User: The target is 5-formyltetrahydrofolate cyclo-ligase from Sphingomonas.

Target sequence: MAVPSPPAPDKSALRAAARAARAALGESRPVIAPRPELLSLLAPGLTIATYAPMGGEADPAPLASAAVAAGCALALPHVIDRPTPIRFLRWREDDALVAGPFGLQQPVDHMEEVAPDLILTPLVAFDRTLARLGQGAGHYDRAFARYPAAHRIGVAFCVQEVDRLPTDPWDMPLHAIITEREWITA

Starting minibinder: SEREERAEEILEEMRKVKKELRKAFQKYVRHINNPDVSSEEVEEALEEFLEILAEYQKLRKELQAL

Modelled complex:
Amino acid sequence: MAVPSPPAPDKSALRAAARAARAALGESRPVIAPRPELLSLLAPGLTIATYAPMGGEADPAPLASAAVAAGCALALPHVIDRPTPIRFLRWREDDALVAGPFGLQQPVDHMEEVAPDLILTPLVAFDRTLARLGQGAGHYDRAFARYPAAHRIGVAFCVQEVDRLPTDPWDMPLHAIITEREWITA
Amino acid sequence: SEREERAEEILEEMRKVKKELRKAFQKYVRHINNPDVSSEEVEEALEEFLEILAEYQKLRKELQAL
């Protein structure tokens, strides 16, 4: 008698649980500080894609500031709509941001498009296999496919960890996850 | 205008704080690369960097709100 495969985990329930865990931090959100392992990936002339946090996402600003101090340039995602792949546009920390789709803050659309060397990646949940669960629009999955040579670094609070996320064989896992407590690799 | 003058003041202060931020970051990097520096001294350098960053982010938020 064959044991049936378990049903796929419910991504909606996992997002809700992880968002609740993140919301429970309230105003006591820890800072995600630059760790030596991240610093070892930075060098002058590299382009680091960061993001403008929304919806309780972990703030990558300390990591982006470390990258600038190490001589890197920054980029931010620019979103047109759900089916259009995101672009990464050059951005400096004191440049103004404009409203974009889905409540995003993003650079003005005439800034230089760049190919990032490292992508700081927001997420709702992650697991120890370096799988991530995003908002569900698939934008970062498509960005990873477009820029496969870029280092993929998830930025998260430790409370966003789950035991196991559903994955497909073609998913591109993160290379590492940085939290307020640790640097997580395979 | 007064808004424009305030924006220029904030930008100038951000430039000053950014210079201090880079100095604090460089100190932190020197400390983590030096095996003779105690873990307490490394943590203090990191805290200094993060405090200056918080000041910079506060200014950036004030600028955005204009």

Reply: All structures and outcomes here are computed predictions, with no experimental check.

User: Is the binder's L21P mutant stronger or weaker than its parent, the best design so far?

Reply: Much weaker, by prediction. L21, in helix 1, only grazes target S65, yet with proline there the binder has no reliable placement. Proline lacks a backbone NH and probably disrupts the helix.

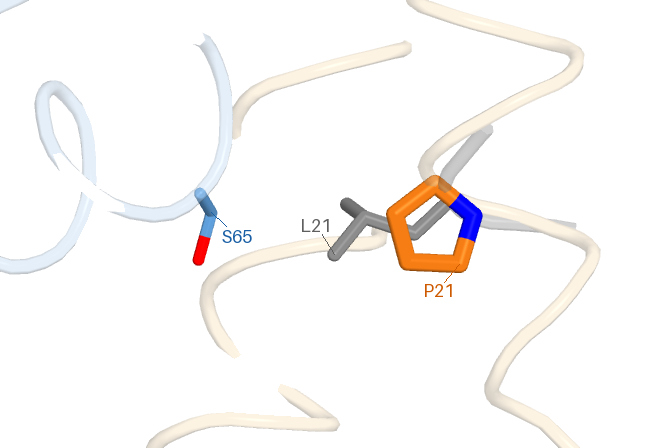
L21P near target S65, with the old side chain gray, the new one orange and target residues blue. Here and below, any dashes link polar atoms that lie close in one sampled model; a bond that most other predictions lack is treated as absent in the text.

User: Would F25L+R60N bind better or worse than the parent?

Reply: Far worse, the model predicts. F25 in helix 1 covers a nonpolar patch of target L39, A66, A69 and A70, while R60 in helix 2 brushes target E93. The mutant finds no dependable binding position, and the two swaps' effects can't be separated here.

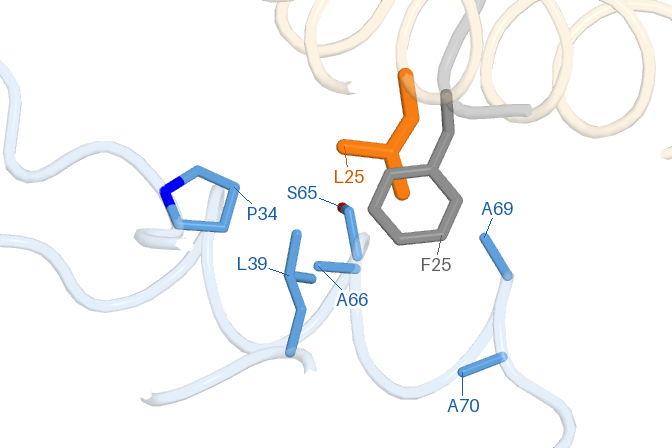
F25L with target P34, L39, S65, A66, A69 and A70.

User: Does Y28F+L50F improve or worsen binding?

Reply: Neither; it looks neutral in the prediction, so the parent stays. Without its hydroxyl, position 28 in helix 1 trades a hydrogen bond to the target's P34 backbone for contact with L39. Position 50 in helix 2 leaves target V31, A33 and P62 for P34. The binder shifts, and its gains and losses seem to balance.

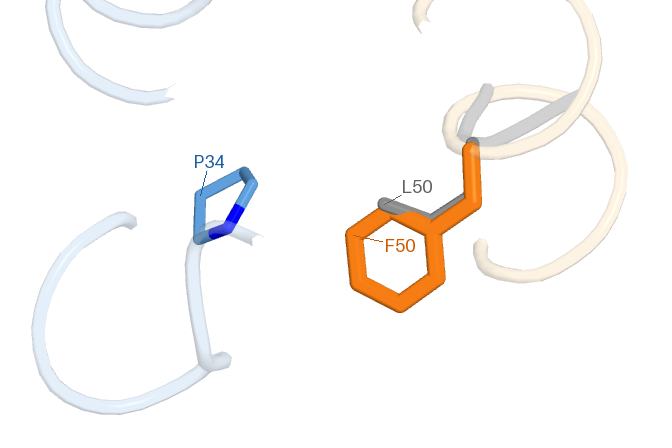
L50F beside target P34, with the parent overlaid on the mutant's pose.

User: Would you keep F25I or drop it?

Reply: Either way; predicted binding holds level, and the parent stays. Isoleucine retains target A66 and A69 but loses L39 and A70. Binder V29 picks up L39, and binder F49 reaches target P62 and S65, which may compensate.

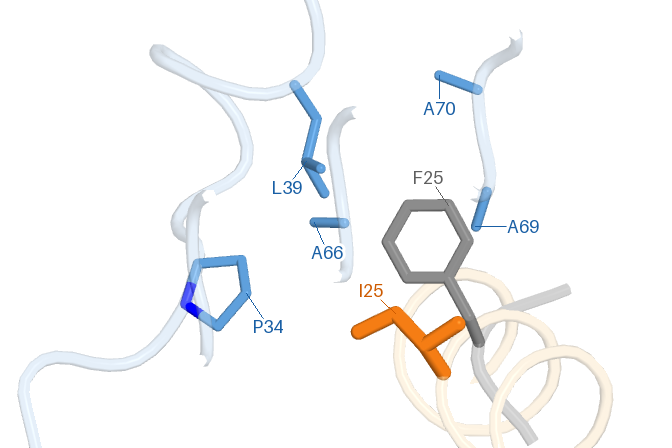
F25I with target P34, L39, A66, A69 and A70.

User: How would D36E change engagement with the target?

Reply: It should leave predicted engagement unchanged. Binder position 36 lies in the loop between the helices, where neither acid makes lasting contact with the target. The swap isn't kept.

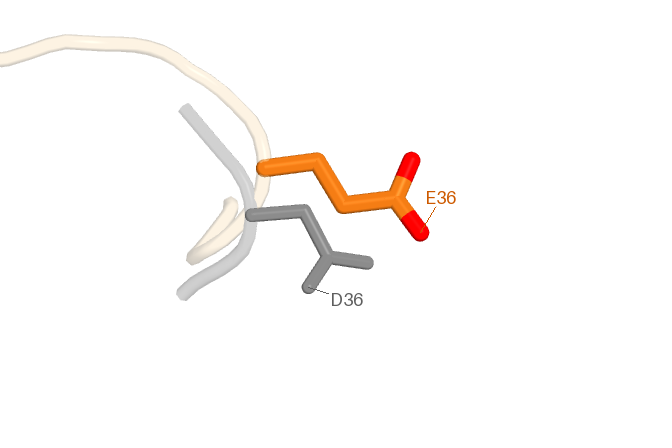
D36E, with no target residue close enough to show.

User: Is R60E a stronger binder than the parent, or a weaker one?

Reply: A far weaker one in the model, with no trustworthy placement. R60 only skims target E93, but glutamate replaces a positive charge with a negative one near that acid. Losing the attraction may matter, which would also fit F25L+R60N.

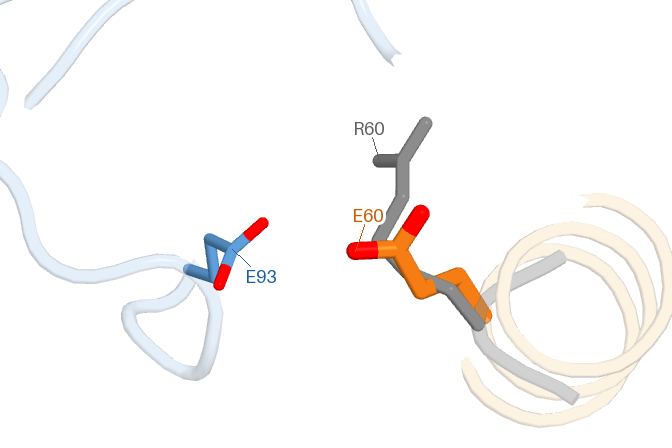
R60E near target E93.

User: Would K23Q+D36E bind better or worse?

Reply: Neither; it is predicted to bind about the same, so the parent stands. Position 23 in helix 1 and position 36 in the loop have no persistent target contact before or after.

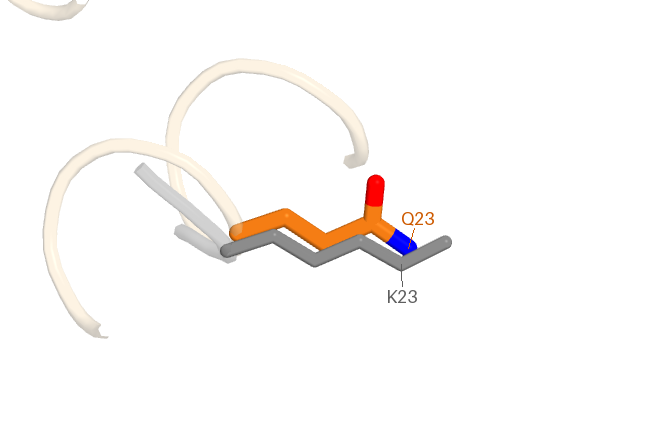
K23Q, with no target residue within drawing range.

User: Can you tell me whether I32V helps or hurts?

Reply: It improves predicted binding and becomes the parent. Valine, one carbon smaller, still rests against target P36 from late in helix 1, while binder L50 loses target P62. It may fit more comfortably, but the contacts don't explain the gain.

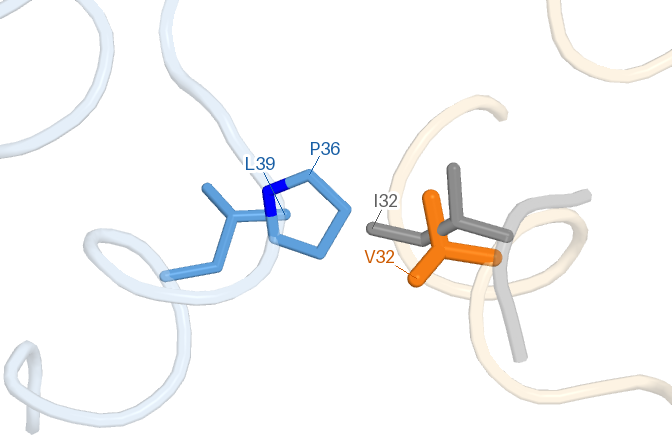
I32V with target P36 and L39.

User: Keep or drop F25L+F49N?

Reply: Drop it; predicted binding suffers. L25 meets target S65 and A66 but gives up L39, A69 and A70. In helix 2, F49 lies against target P34 and A66, whereas polar N49 holds nothing steadily. The binder shifts, and its K18 forms a salt bridge with target D94, apparently too little to repay the lost nonpolar contact.

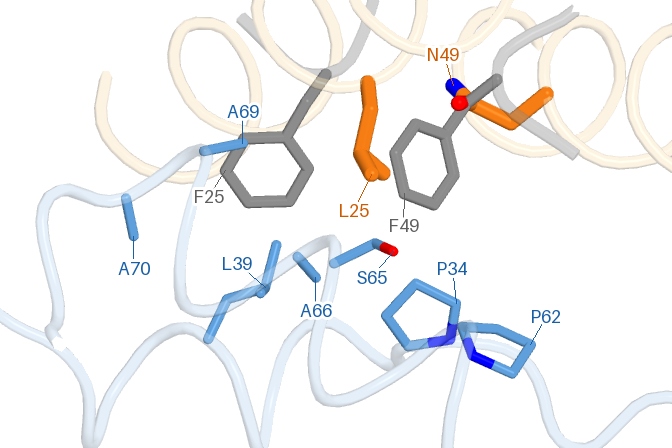
F25L+F49N with target P34, L39, P62, S65, A66, A69 and A70.

User: What would Y28H+F49Y do to engagement?

Reply: Weaken it, according to the model. H28 loses the hydrogen bond to target P34 and only grazes P36 and L39, while Y49 moves from P34 and A66 to L39. As the binder shifts, its F25 loses target A66 and A69, and its V32 loses P36. More polar rings may suit this surface poorly, though either swap could be responsible.

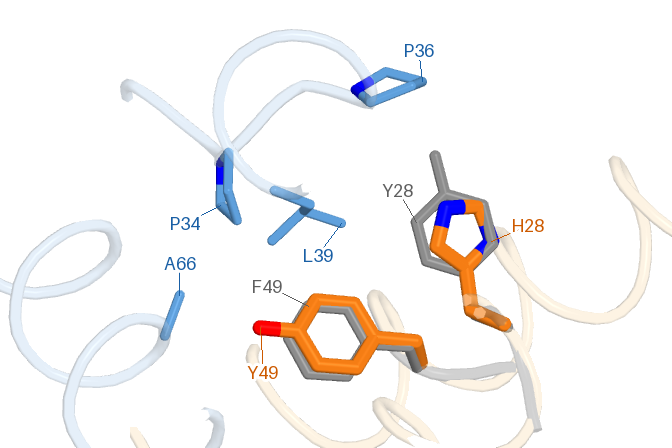
Y28H+F49Y with target P34, P36, L39 and A66, the parent overlaid on the mutant's pose.

User: Which describes F49L+L53G: stronger or weaker?

Reply: Predicted to be much weaker, with no settled binding position. Helix 2 loses both the ring against target P34 and A66 and the leucine against P62 and S65. Glycine also favors helices poorly, so lost packing and a looser helix may both contribute.

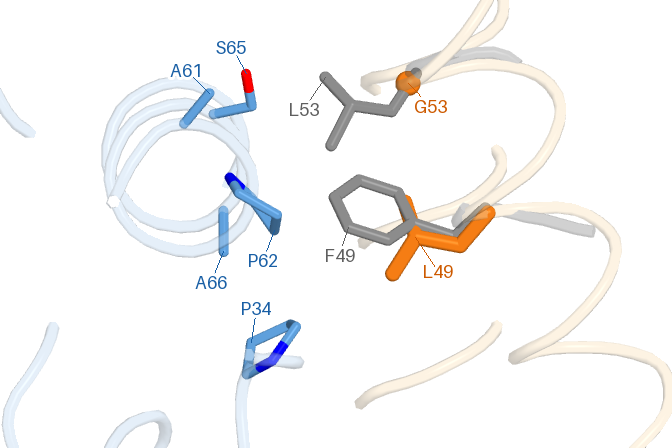
F49L+L53G overlaid on the parent's pose, with target P34, A61, P62, S65 and A66.

User: Would L50I bind better or worse than the parent?

Reply: Far worse, as computed. L50 sits against target V31 and A33, and with isoleucine the model cannot place the binder reliably. Phenylalanine was tolerated alongside Y28F, so isoleucine's branching next to the backbone may be the difficulty.

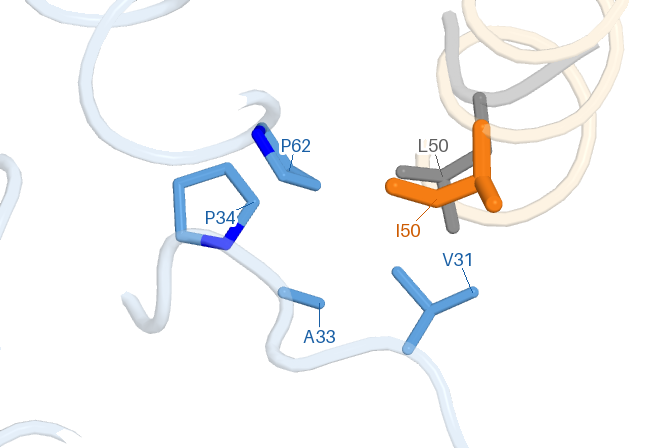
L50I with target V31, A33, P34 and P62.

User: Does R15Q improve binding or worsen it?

Reply: Neither; the prediction is neutral and the parent remains. R15 in helix 1 has no regular target partner, and glutamine merely brushes target D94, so little changes at the interface.

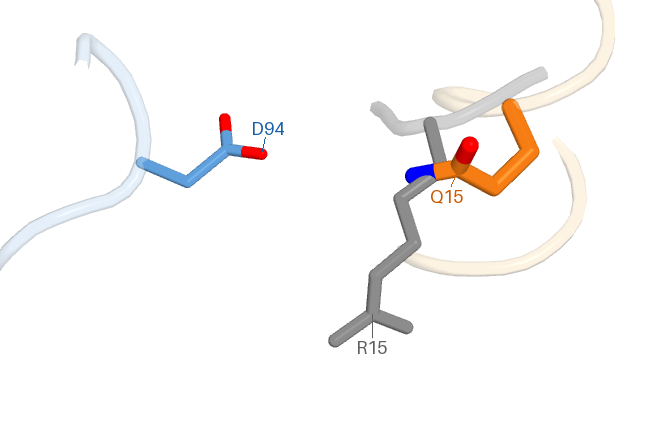
R15Q near target D94.

User: Would you keep F25L+F49Q?

Reply: Drop it; predicted binding suffers badly, and no clear docking position emerges. Both rings that flank target A66 are gone, and polar glutamine is probably a poor substitute against P34 and A66.

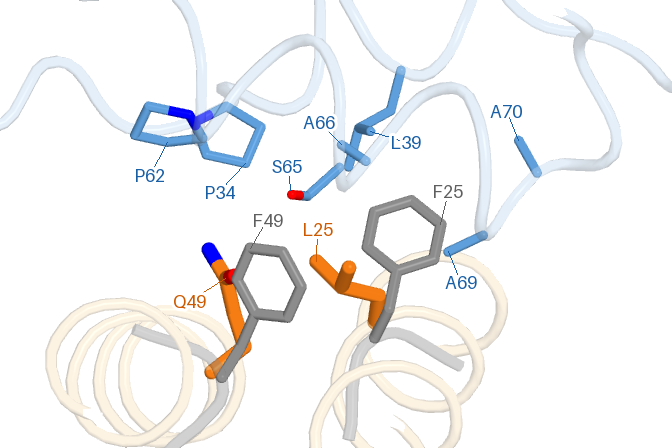
F25L+F49Q with target P34, L39, P62, S65, A66, A69 and A70.

User: How would F25L alone change engagement?

Reply: It sharply weakens predicted engagement. Replacing the ring over target L39, A66, A69 and A70 is enough to leave the placement uncertain. Isoleucine was tolerated in the starting design, so shape may matter more than aromaticity. Why F25L+F49N fares less badly is unclear.

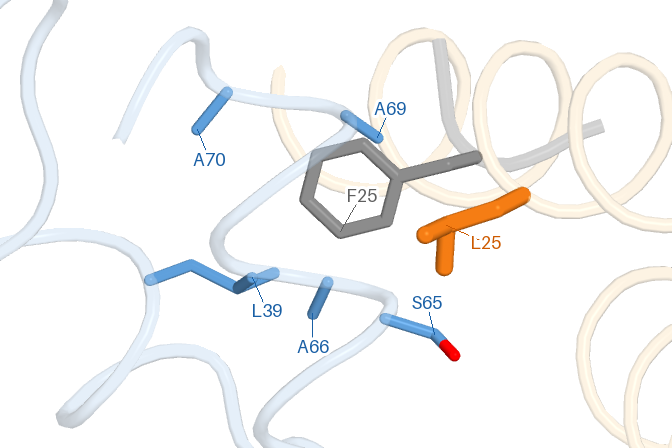
F25L with target L39, S65, A66, A69 and A70.

User: Is F25D+V29E stronger or weaker than the parent?

Reply: It is expected to be far weaker, and has no dependable placement. Helix 1 now carries acids where F25 covered the nonpolar patch and V29 grazed target L39. Burying charges without partners is costly, a likely reason.

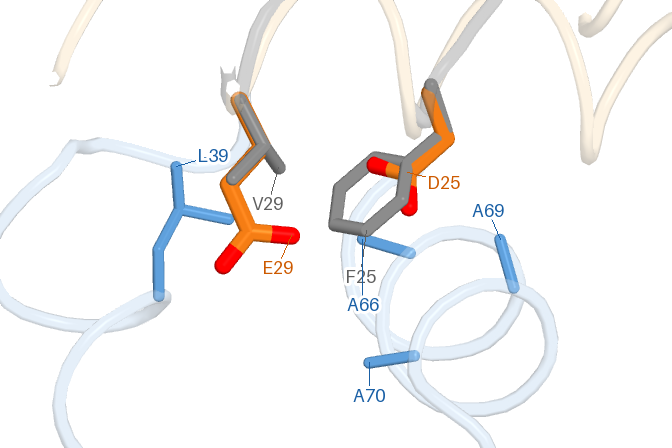
F25D+V29E overlaid on the parent's pose, with target L39, A66, A69 and A70.

User: Would K18M+D36K bind better or worse?

Reply: Far better, by prediction, and it becomes the parent. K18 in helix 1 has no steady partner, whereas methionine nestles against target V68 and A69. Position 36 still has no lasting contact. The binder shifts: its L21, L46 and F49 gain target A69, P36 and L39 respectively, while F25 loses A66 and A69, and Y28 loses its hydrogen bond. Methionine's nonpolar contact is a plausible cause, but neither swap is tested alone.

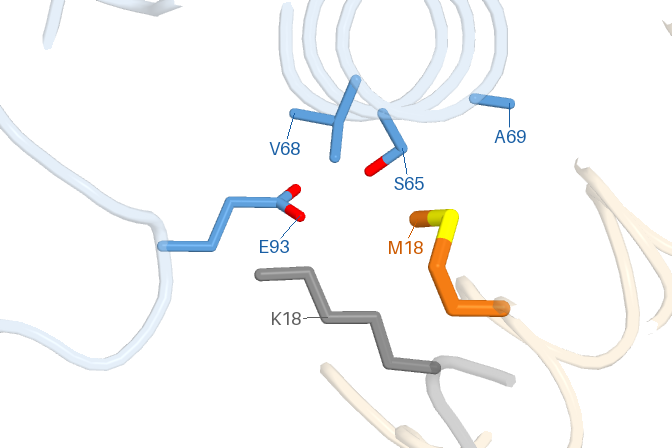
K18M with target S65, V68, A69 and E93.

User: Does L11Q improve or worsen binding?

Reply: Neither; it looks neutral in the model and isn't kept. L11 in helix 1 skims target D94, and glutamine makes fuller contact. A polar side chain is reasonable beside an acid, but brings no evident benefit here.

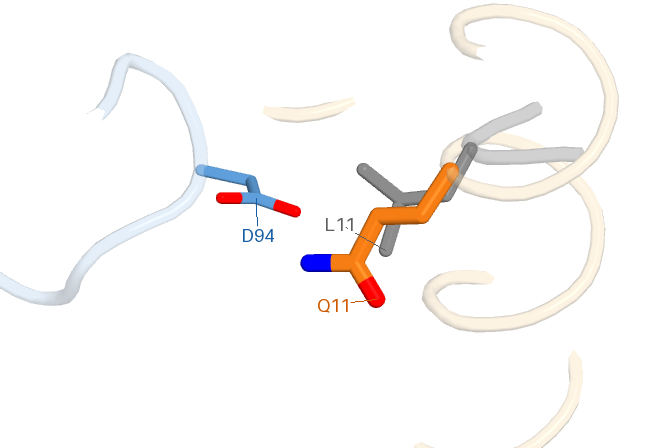
L11Q near target D94.

User: Which design is best overall?

Reply: The one carrying K18M+I32V+D36K, predicted to bind far better than the start, with a confidently modelled interface.

Final sequence: SEREERAEEILEEMRKVMKELRKAFQKYVRHVNNPKVSSEEVEEALEEFLEILAEYQKLRKELQAL

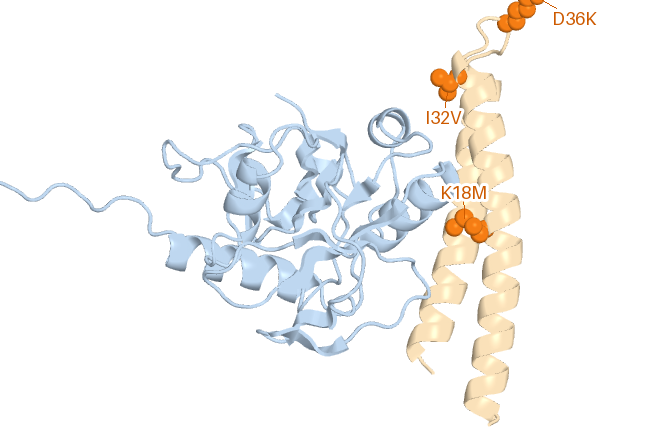
The final complex, with the target pale blue, the binder pale orange and side chains that differ from the start as orange spheres.

User: What does this target want from a binder?

Reply: The predictions favor nonpolar side chains of the right shape across its patch of prolines, alanines, leucine and valine. On binder helix 1, M18 covers target V68 and A69, L21 and R22 also meet A69, F25 spans L39 and A70, and Y28 rests on L39. Valine is preferred over isoleucine at binder position 32.

On helix 2, L46 meets target P36, F49 covers L39 and A66, L50 meets P34, and L53 lies against P34, P62 and S65. Polar groups suit the edge, where binder Y56 hydrogen-bonds to target E93 and binder Q57 to S65.

The predictions argue against binder swaps L21P, F25L, L50I and R60E. Acids at 25 and 29, polar replacements at 49, and glycine at 53 also look unfavorable, though they appear only in combinations. The swaps tried at 11, 15 and 23 make little predicted difference.